Scientist: How does a small helical protein grip a site where exposed hydrophobic side chains lie beside lysines and an arginine? The target is a PRELI/MSF1 domain-containing protein from Aspergillus, and the binder has 94 residues.

Target sequence: MRVFSSTCTFDYSWEEVSAANWRKYCPWNDKSTHVVAVDTLSRAVDADTGVLRTERLITCNQSVPQWVLSLFGGSATSHVYEVSYVDPVSKKVTMCSTNLTWSNVLNVKETVIYQPSPSNPSSTTDFNQEAKITALCGGWQKIKNKVEEASVERFSQNAKKGREGFEAVLEMSRRVFSEQRELESNTLQS

Starting binder: EKDLSVDELEDELQKRLRKFKKASNSKNNSKGVSKEEFIEFVELLLQLYKKIVSAEEYELGKELAKIVIEAFPKNGPDFLKAIKFLIFFLFFLS

Here is the predicted structure of the unmutated complex.
């Protein structure tokens, strides 16, 4: 098992980040074009705490040559399971995900946490990401550590692209809200 | 020759893979895939990979391929398992 860790700060409020997180798989995020479906399996608010728990199934297609699919007898479709918790009291978004497809070969368990930055909590949000990557290379123990190292490096590159895509979602959301507010003000005046 | 099309690379890879599968299915065959045949296959596979992924992804795939080649110093049927693992990592977990 290898662990990837990353932190950064977004110049957006926790409220902006929590709202935008719902939209990170939208069509205008060009960093998630391999995602073809996002299905909400359950969504419930805890009556005592107000915490929103959401389960999602994320379906991805990869462009894979037909002879490769035939080699494994499988589909180009893969699935990721995600559970998220939105706690409005502590202002904490927690997202836990794992690959369902091929998890017996390479398992990736990811935890992402968004919280207000202590230095500027009204307008900035801290991002904390951890991924635990385990290669299950049955009989291939001598390359297990190297496969995990390569997978961490790949995850790191994809995580950087994912953060860029999410920041684009945040920027678009902020702009749309500004434009909508201007339109509503002008309509009320006329 | 050294700049084969995607279709030409896929055809050659499939031909070699069929040969390797036949060798692997023989229960009494002590002649597995040779290391030379394995390395040639991986080189062709990387040529295909280079044409369909970003430069960053190609470099990661190339590093993994080196690791897999170094892990199998002998001839044998284990090279088919190594090939399938490498193909899986390159195409499904990227």

Colleague: It has to cover the greasy surface without stranding charges away from water. All structures and binding effects here are computed, with nothing measured. Each round mutates the incumbent, the best binder so far, and is judged against it.

Scientist: What comes of I67L with F88V?

Colleague: Predicted affinity is about unchanged. In binder helix 3, Leu67 keeps the target's Lys146 but loses its Ile143. In helix 4, the smaller Val88 holds target Trp102 and Val105 but gives up Phe72. The pair seems tolerated, but isn't kept.

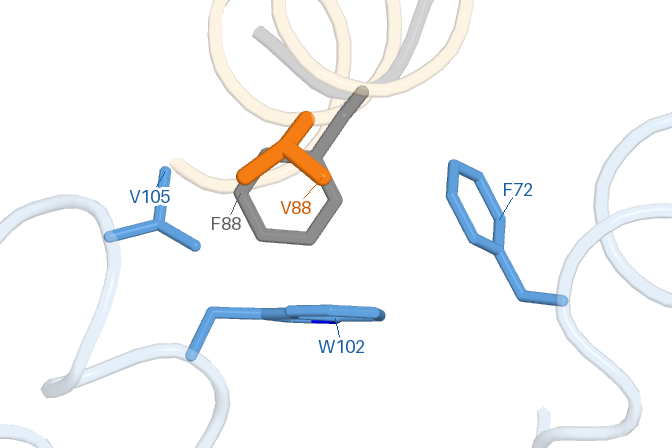
F88V beside target Phe72, Trp102 and Val105, with the old side chain gray, the new one orange and target residues blue. Here and below, any dashes link polar atoms that lie close in one sampled model; a bond that most other predictions lack is treated as absent in the text.

Scientist: And E10L, in helix 1?

Colleague: Predicted affinity falls sharply. Glu10 lies against target Pro65 and Trp67, whereas the leucine variant has no reliable placement. Glutamate may supply a polar interaction at this edge that leucine cannot.

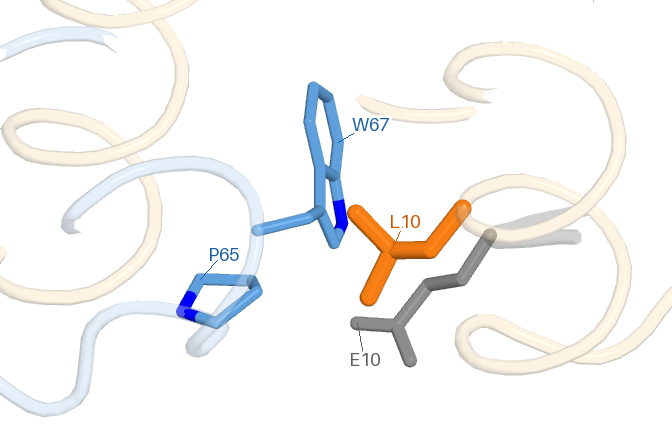
E10L laid onto the earlier pose, beside target Pro65 and Trp67.

Scientist: What about L17I, D78Q, A82L and S94N together?

Colleague: They are expected to help, and this becomes the incumbent. Loop residue Gln78 and helix 4's Leu82 rest on target Trp140, which their shorter predecessors only graze. Ile17 keeps target Trp67 and Leu71, and terminal Asn94 stays peripheral. Binder Glu63 also gains a salt bridge to target Lys146. Better coverage of Trp140 may contribute, though no mutation is isolated.

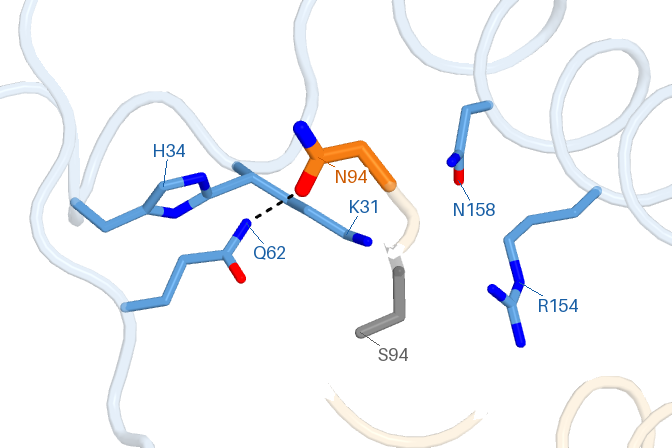
S94N near target Gln62, Arg154 and Asn158.

Scientist: How do I17P, L48E, L82F and I87F fare?

Colleague: The variant scores below the incumbent, and its pose shifts. Pro17 loses target Leu71, Phe82 trades Trp140 for Ile143, and Phe87 moves off Trp67 and Leu71 toward Val64 and Trp102. Glu48 puts a charge against target Trp67, and proline may distort helix 1, so there are several suspects.

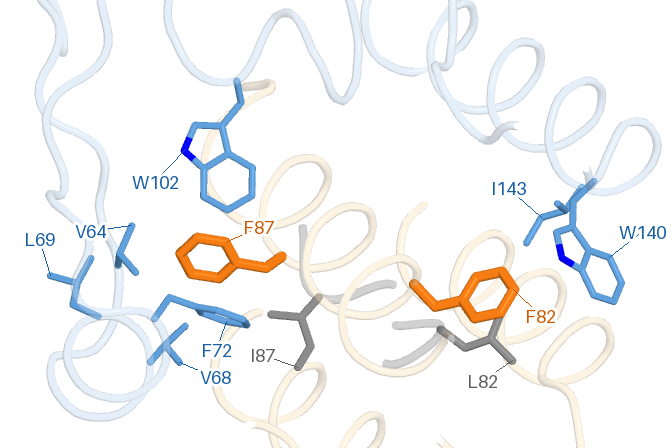
I87F and L82F among target Val64, Val68, Phe72, Trp102, Trp140 and Ile143.

Scientist: What does L82G do alone?

Colleague: Predicted affinity decreases. Glycine hardly reaches target Trp140, and binder Glu63's salt bridge disappears too. Leucine probably earns its place by covering the indole ring and favoring a helix.

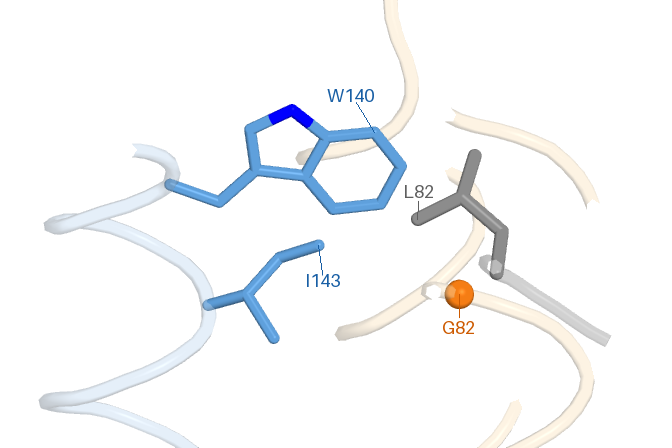
L82G beside target Trp140 and Ile143.

Scientist: Suppose we take L45P with E57Q?

Colleague: That is far less likely to bind, by the model, and no dependable pose emerges. Glutamine removes the charge that pairs Glu57 with target Arg154. Leu45 only brushes target Trp67, but proline could break binder helix 2. Either might be responsible.

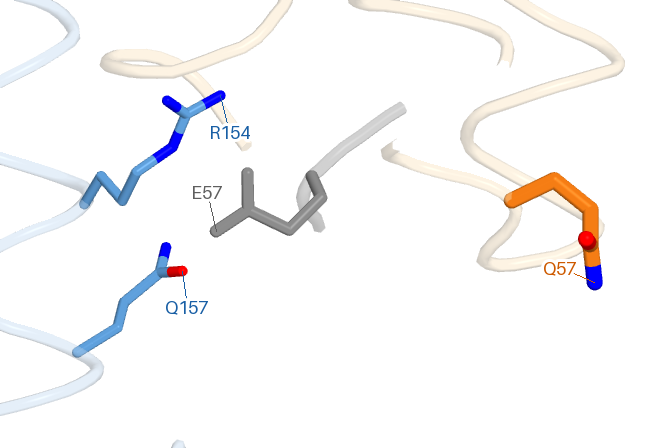
E57Q overlaid on the earlier pose, near target Arg154 and Gln157.

Scientist: And I87Y, F89L, L93E and N94Q?

Colleague: Predicted affinity drops steeply, leaving the placement uncertain. In the incumbent, Ile87 meets target Trp67, Val68, Leu71 and Phe72, Phe89 covers Val147 and Ala150, and Leu93 touches Leu106. Adding a hydroxyl and a charge to such nonpolar surroundings could be costly, but blame can't be divided.

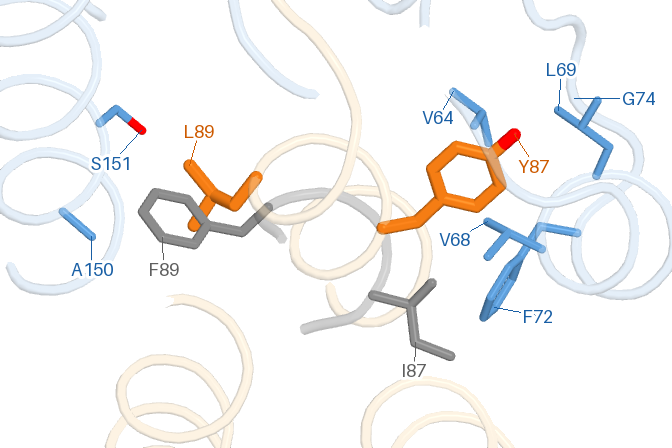
I87Y and F89L with target Val64, Val68, Phe72, Ala150 and Ser151.

Scientist: What about I87L by itself?

Colleague: It scores about level, so the incumbent stays. Leucine keeps target Trp67, Val68 and Phe72 while losing Leu71. Similar size and greasiness appear sufficient here.

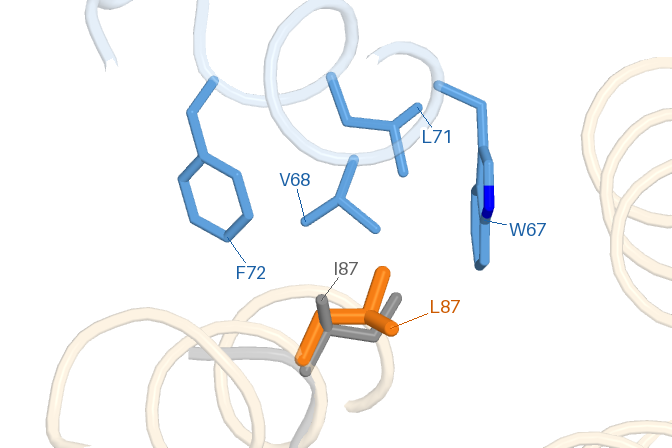
I87L against target Trp67, Val68, Leu71 and Phe72.

Scientist: Where do L13K, L45F, E63N and F91Y lead?

Colleague: They are expected to hurt badly, and the model cannot settle on a pose. Lys13 charges a position facing target Trp67, Asn63 forfeits the ion pair with Lys146, and Tyr91 adds polarity where phenylalanine meets Pro65 and Val68. Phe45 adds bulk. Any of these might contribute.

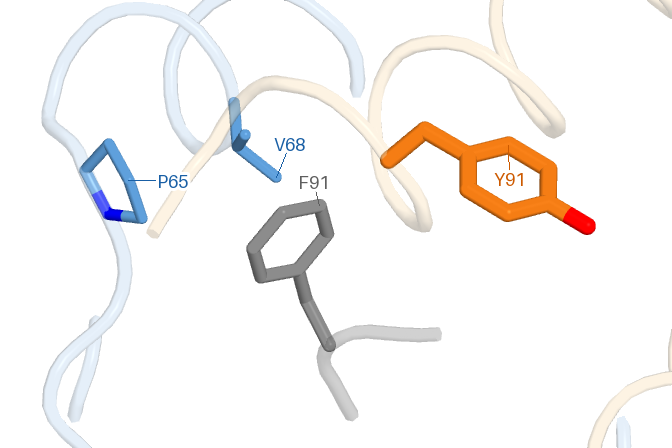
F91Y superimposed on the earlier pose, beside target Pro65 and Val68.

Scientist: How about F91N with L93I?

Colleague: This scores far below the incumbent, with no trustworthy pose. Small, polar asparagine is probably a poor cover for target Pro65 and Val68. Isoleucine could also disturb the tail, where Leu93's backbone hydrogen-bonds to target Arg154.

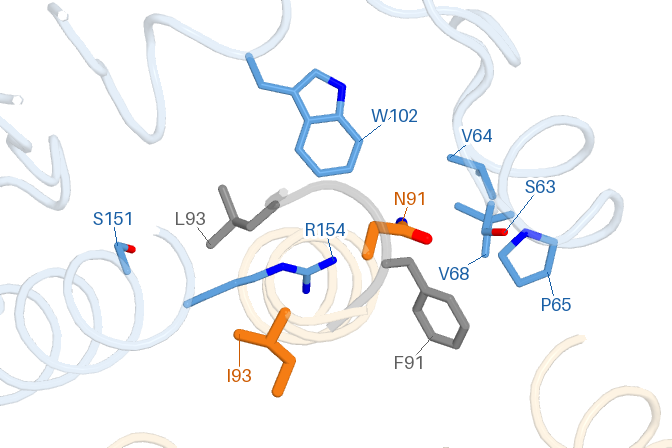
F91N and L93I near target Pro65, Val68, Trp102 and Arg154.

Scientist: What happens with L64F and K81V?

Colleague: Predicted affinity falls. Phe64 keeps target Val147 but swaps Lys146 for Ala150, while short Val81 loses lysine's contact with Trp140. Binder Glu57 and Glu63 lose their salt bridges, and a new one from Glu70 to target Lys146 apparently doesn't compensate.

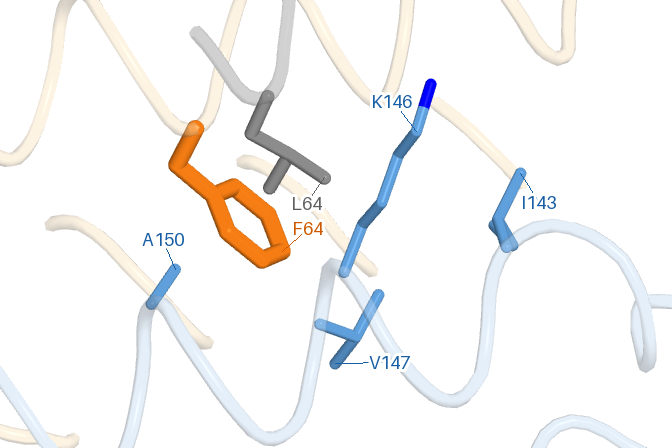
L64F beside target Ile143, Lys146, Val147 and Ala150.

Scientist: And E10I, L13Y, Q14V and I87H?

Colleague: By the model, binding is much less likely, and the pose is unresolved. All the original residues touch target Trp67, so its surroundings are remade at once. Losing Glu10 echoes E10L, though polar histidine at 87 may also matter.

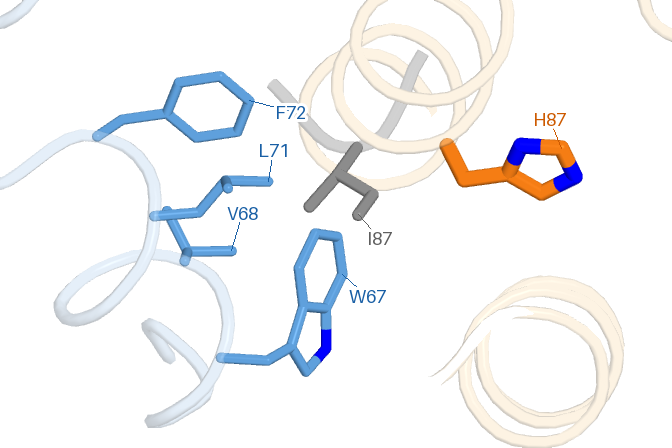
I87H with target Trp67, Val68, Leu71 and Phe72.

Scientist: What of I67L paired with F89V?

Colleague: Predicted affinity barely moves, and neither is adopted. Leu67 retains target Lys142, Ile143 and Lys146. Val89 keeps Val147 but loses Ala150 and the backbone hydrogen bond to Arg154. The contacts don't explain why that costs so little.

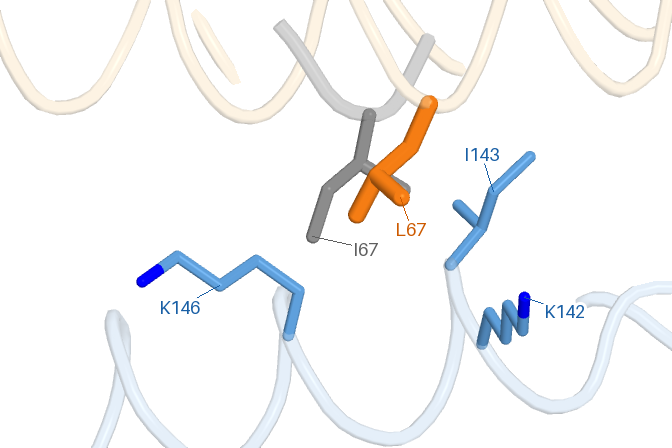
I67L against target Lys142, Ile143 and Lys146.

Scientist: How do L60F, L64P, L93I and N94D compare?

Colleague: They are expected to hurt. Pro64 loses target Lys146 and Val147 and may kink helix 3, whose Glu57 and Glu63 salt bridges vanish. Phe60 leaves target Ala150 and Arg154, Ile93 loses its backbone bond to Arg154, and Asp94 stays marginal. The proline is a plausible but unproven cause.

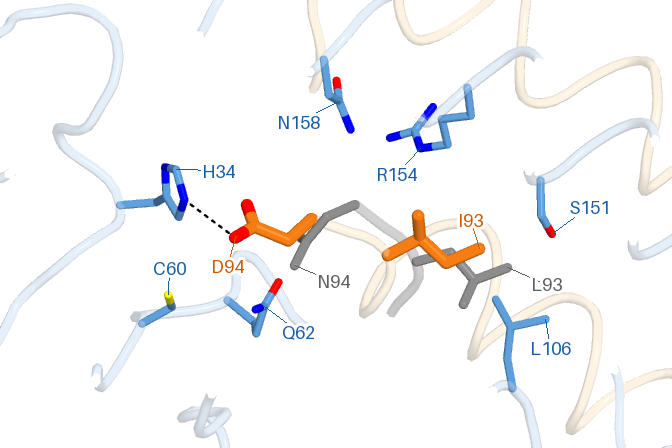
L93I and N94D near target His34, Leu106, Arg154 and Asn158.

Scientist: What about F85W and I87W?

Colleague: Predicted affinity decreases. Trp85 keeps target Val105 but loses Cys137, and Trp87 makes no consistent contact where isoleucine fits among hydrophobic residues. The indoles may be too bulky.

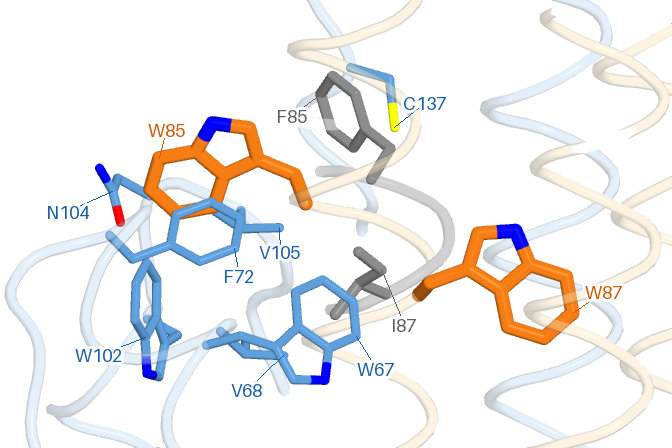
F85W and I87W with target Trp67, Phe72, Val105 and Cys137.

Scientist: And K81R with F88V?

Colleague: Predicted affinity rises, giving a new incumbent. Arg81 stays on target Trp140, where its flat, charged group could suit the ring. Val88 again keeps Trp102 and Val105 while releasing Phe72, and binder Lys21 gains a hydrogen bond to target Leu71's backbone. F88V's earlier neutral showing hints at arginine, but the background differs and neither appears alone.

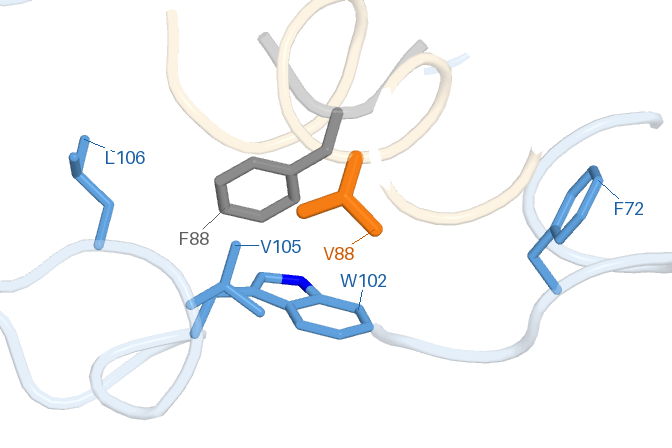
F88V among target Phe72, Trp102, Val105 and Leu106.

Scientist: What does F85L do?

Colleague: It scores above the incumbent and is carried forward. Leucine gives up target Val105, Ile143 and Val147, keeps Cys137 and gains Trp140. A smaller, flexible side chain may fit better beside that ring, consistent with the earlier result for the pair containing Trp85.

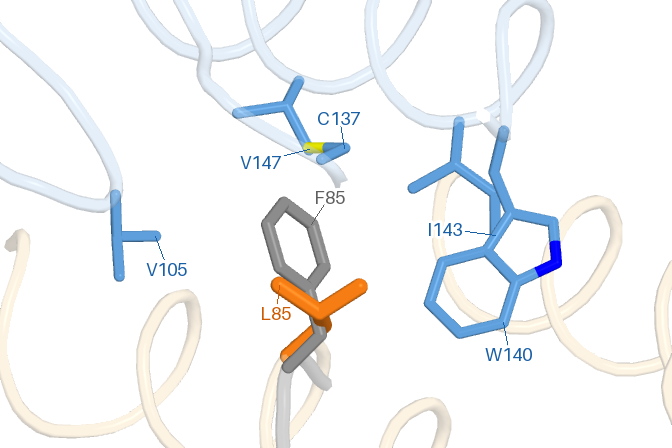
F85L with target Val105, Cys137, Trp140, Ile143 and Val147.

Scientist: Which design comes out best overall?

Colleague: That one, carrying L17I, D78Q, K81R, A82L, F85L, F88V and S94N. Its predicted affinity is far above the start's, and its modelled interface is confident.

Final binder: EKDLSVDELEDELQKRIRKFKKASNSKNNSKGVSKEEFIEFVELLLQLYKKIVSAEEYELGKELAKIVIEAFPKNGPQFLRLIKLLIVFLFFLN

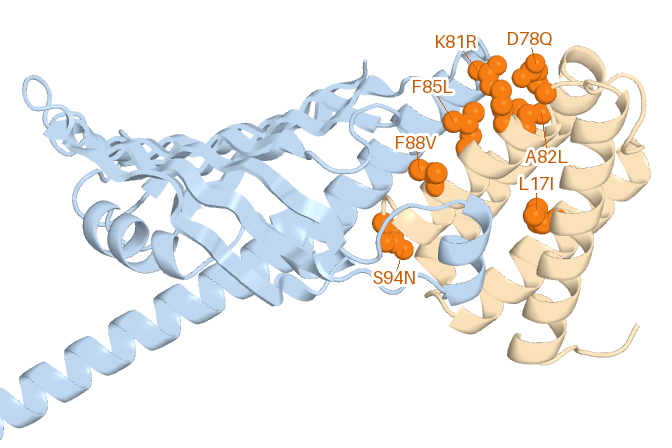
The final complex, with the target pale blue, the binder pale orange and side chains differing from the start as orange spheres.

Scientist: So what does this target want?

Colleague: The predictions favor surrounding target Trp140 with binder Gln78, Arg81, Leu82 and Leu85, long polar side chains alongside medium aliphatic ones. Around target Trp67, they favor keeping binder Leu13 and Glu10, which hydrogen-bonds to that tryptophan in the final model.

The target's hydrophobic stretch from Val64 to Phe72 suits isoleucine or leucine at binder position 87 and phenylalanines at 91 and 92, while valine suffices at 88 against target Trp102 and Val105. Along the target's charged helix, the favored design pairs binder Glu57 with Arg154 and Glu63 with Lys146, with Leu60 and Leu64 packed nearby.

The predictions argue against leucine at binder position 10 and glycine at 82. Less certainly, since these come in combinations, they discourage prolines within helices, polar replacements at 13, 91 and 93, aromatic rings at 87, and tryptophan at 85.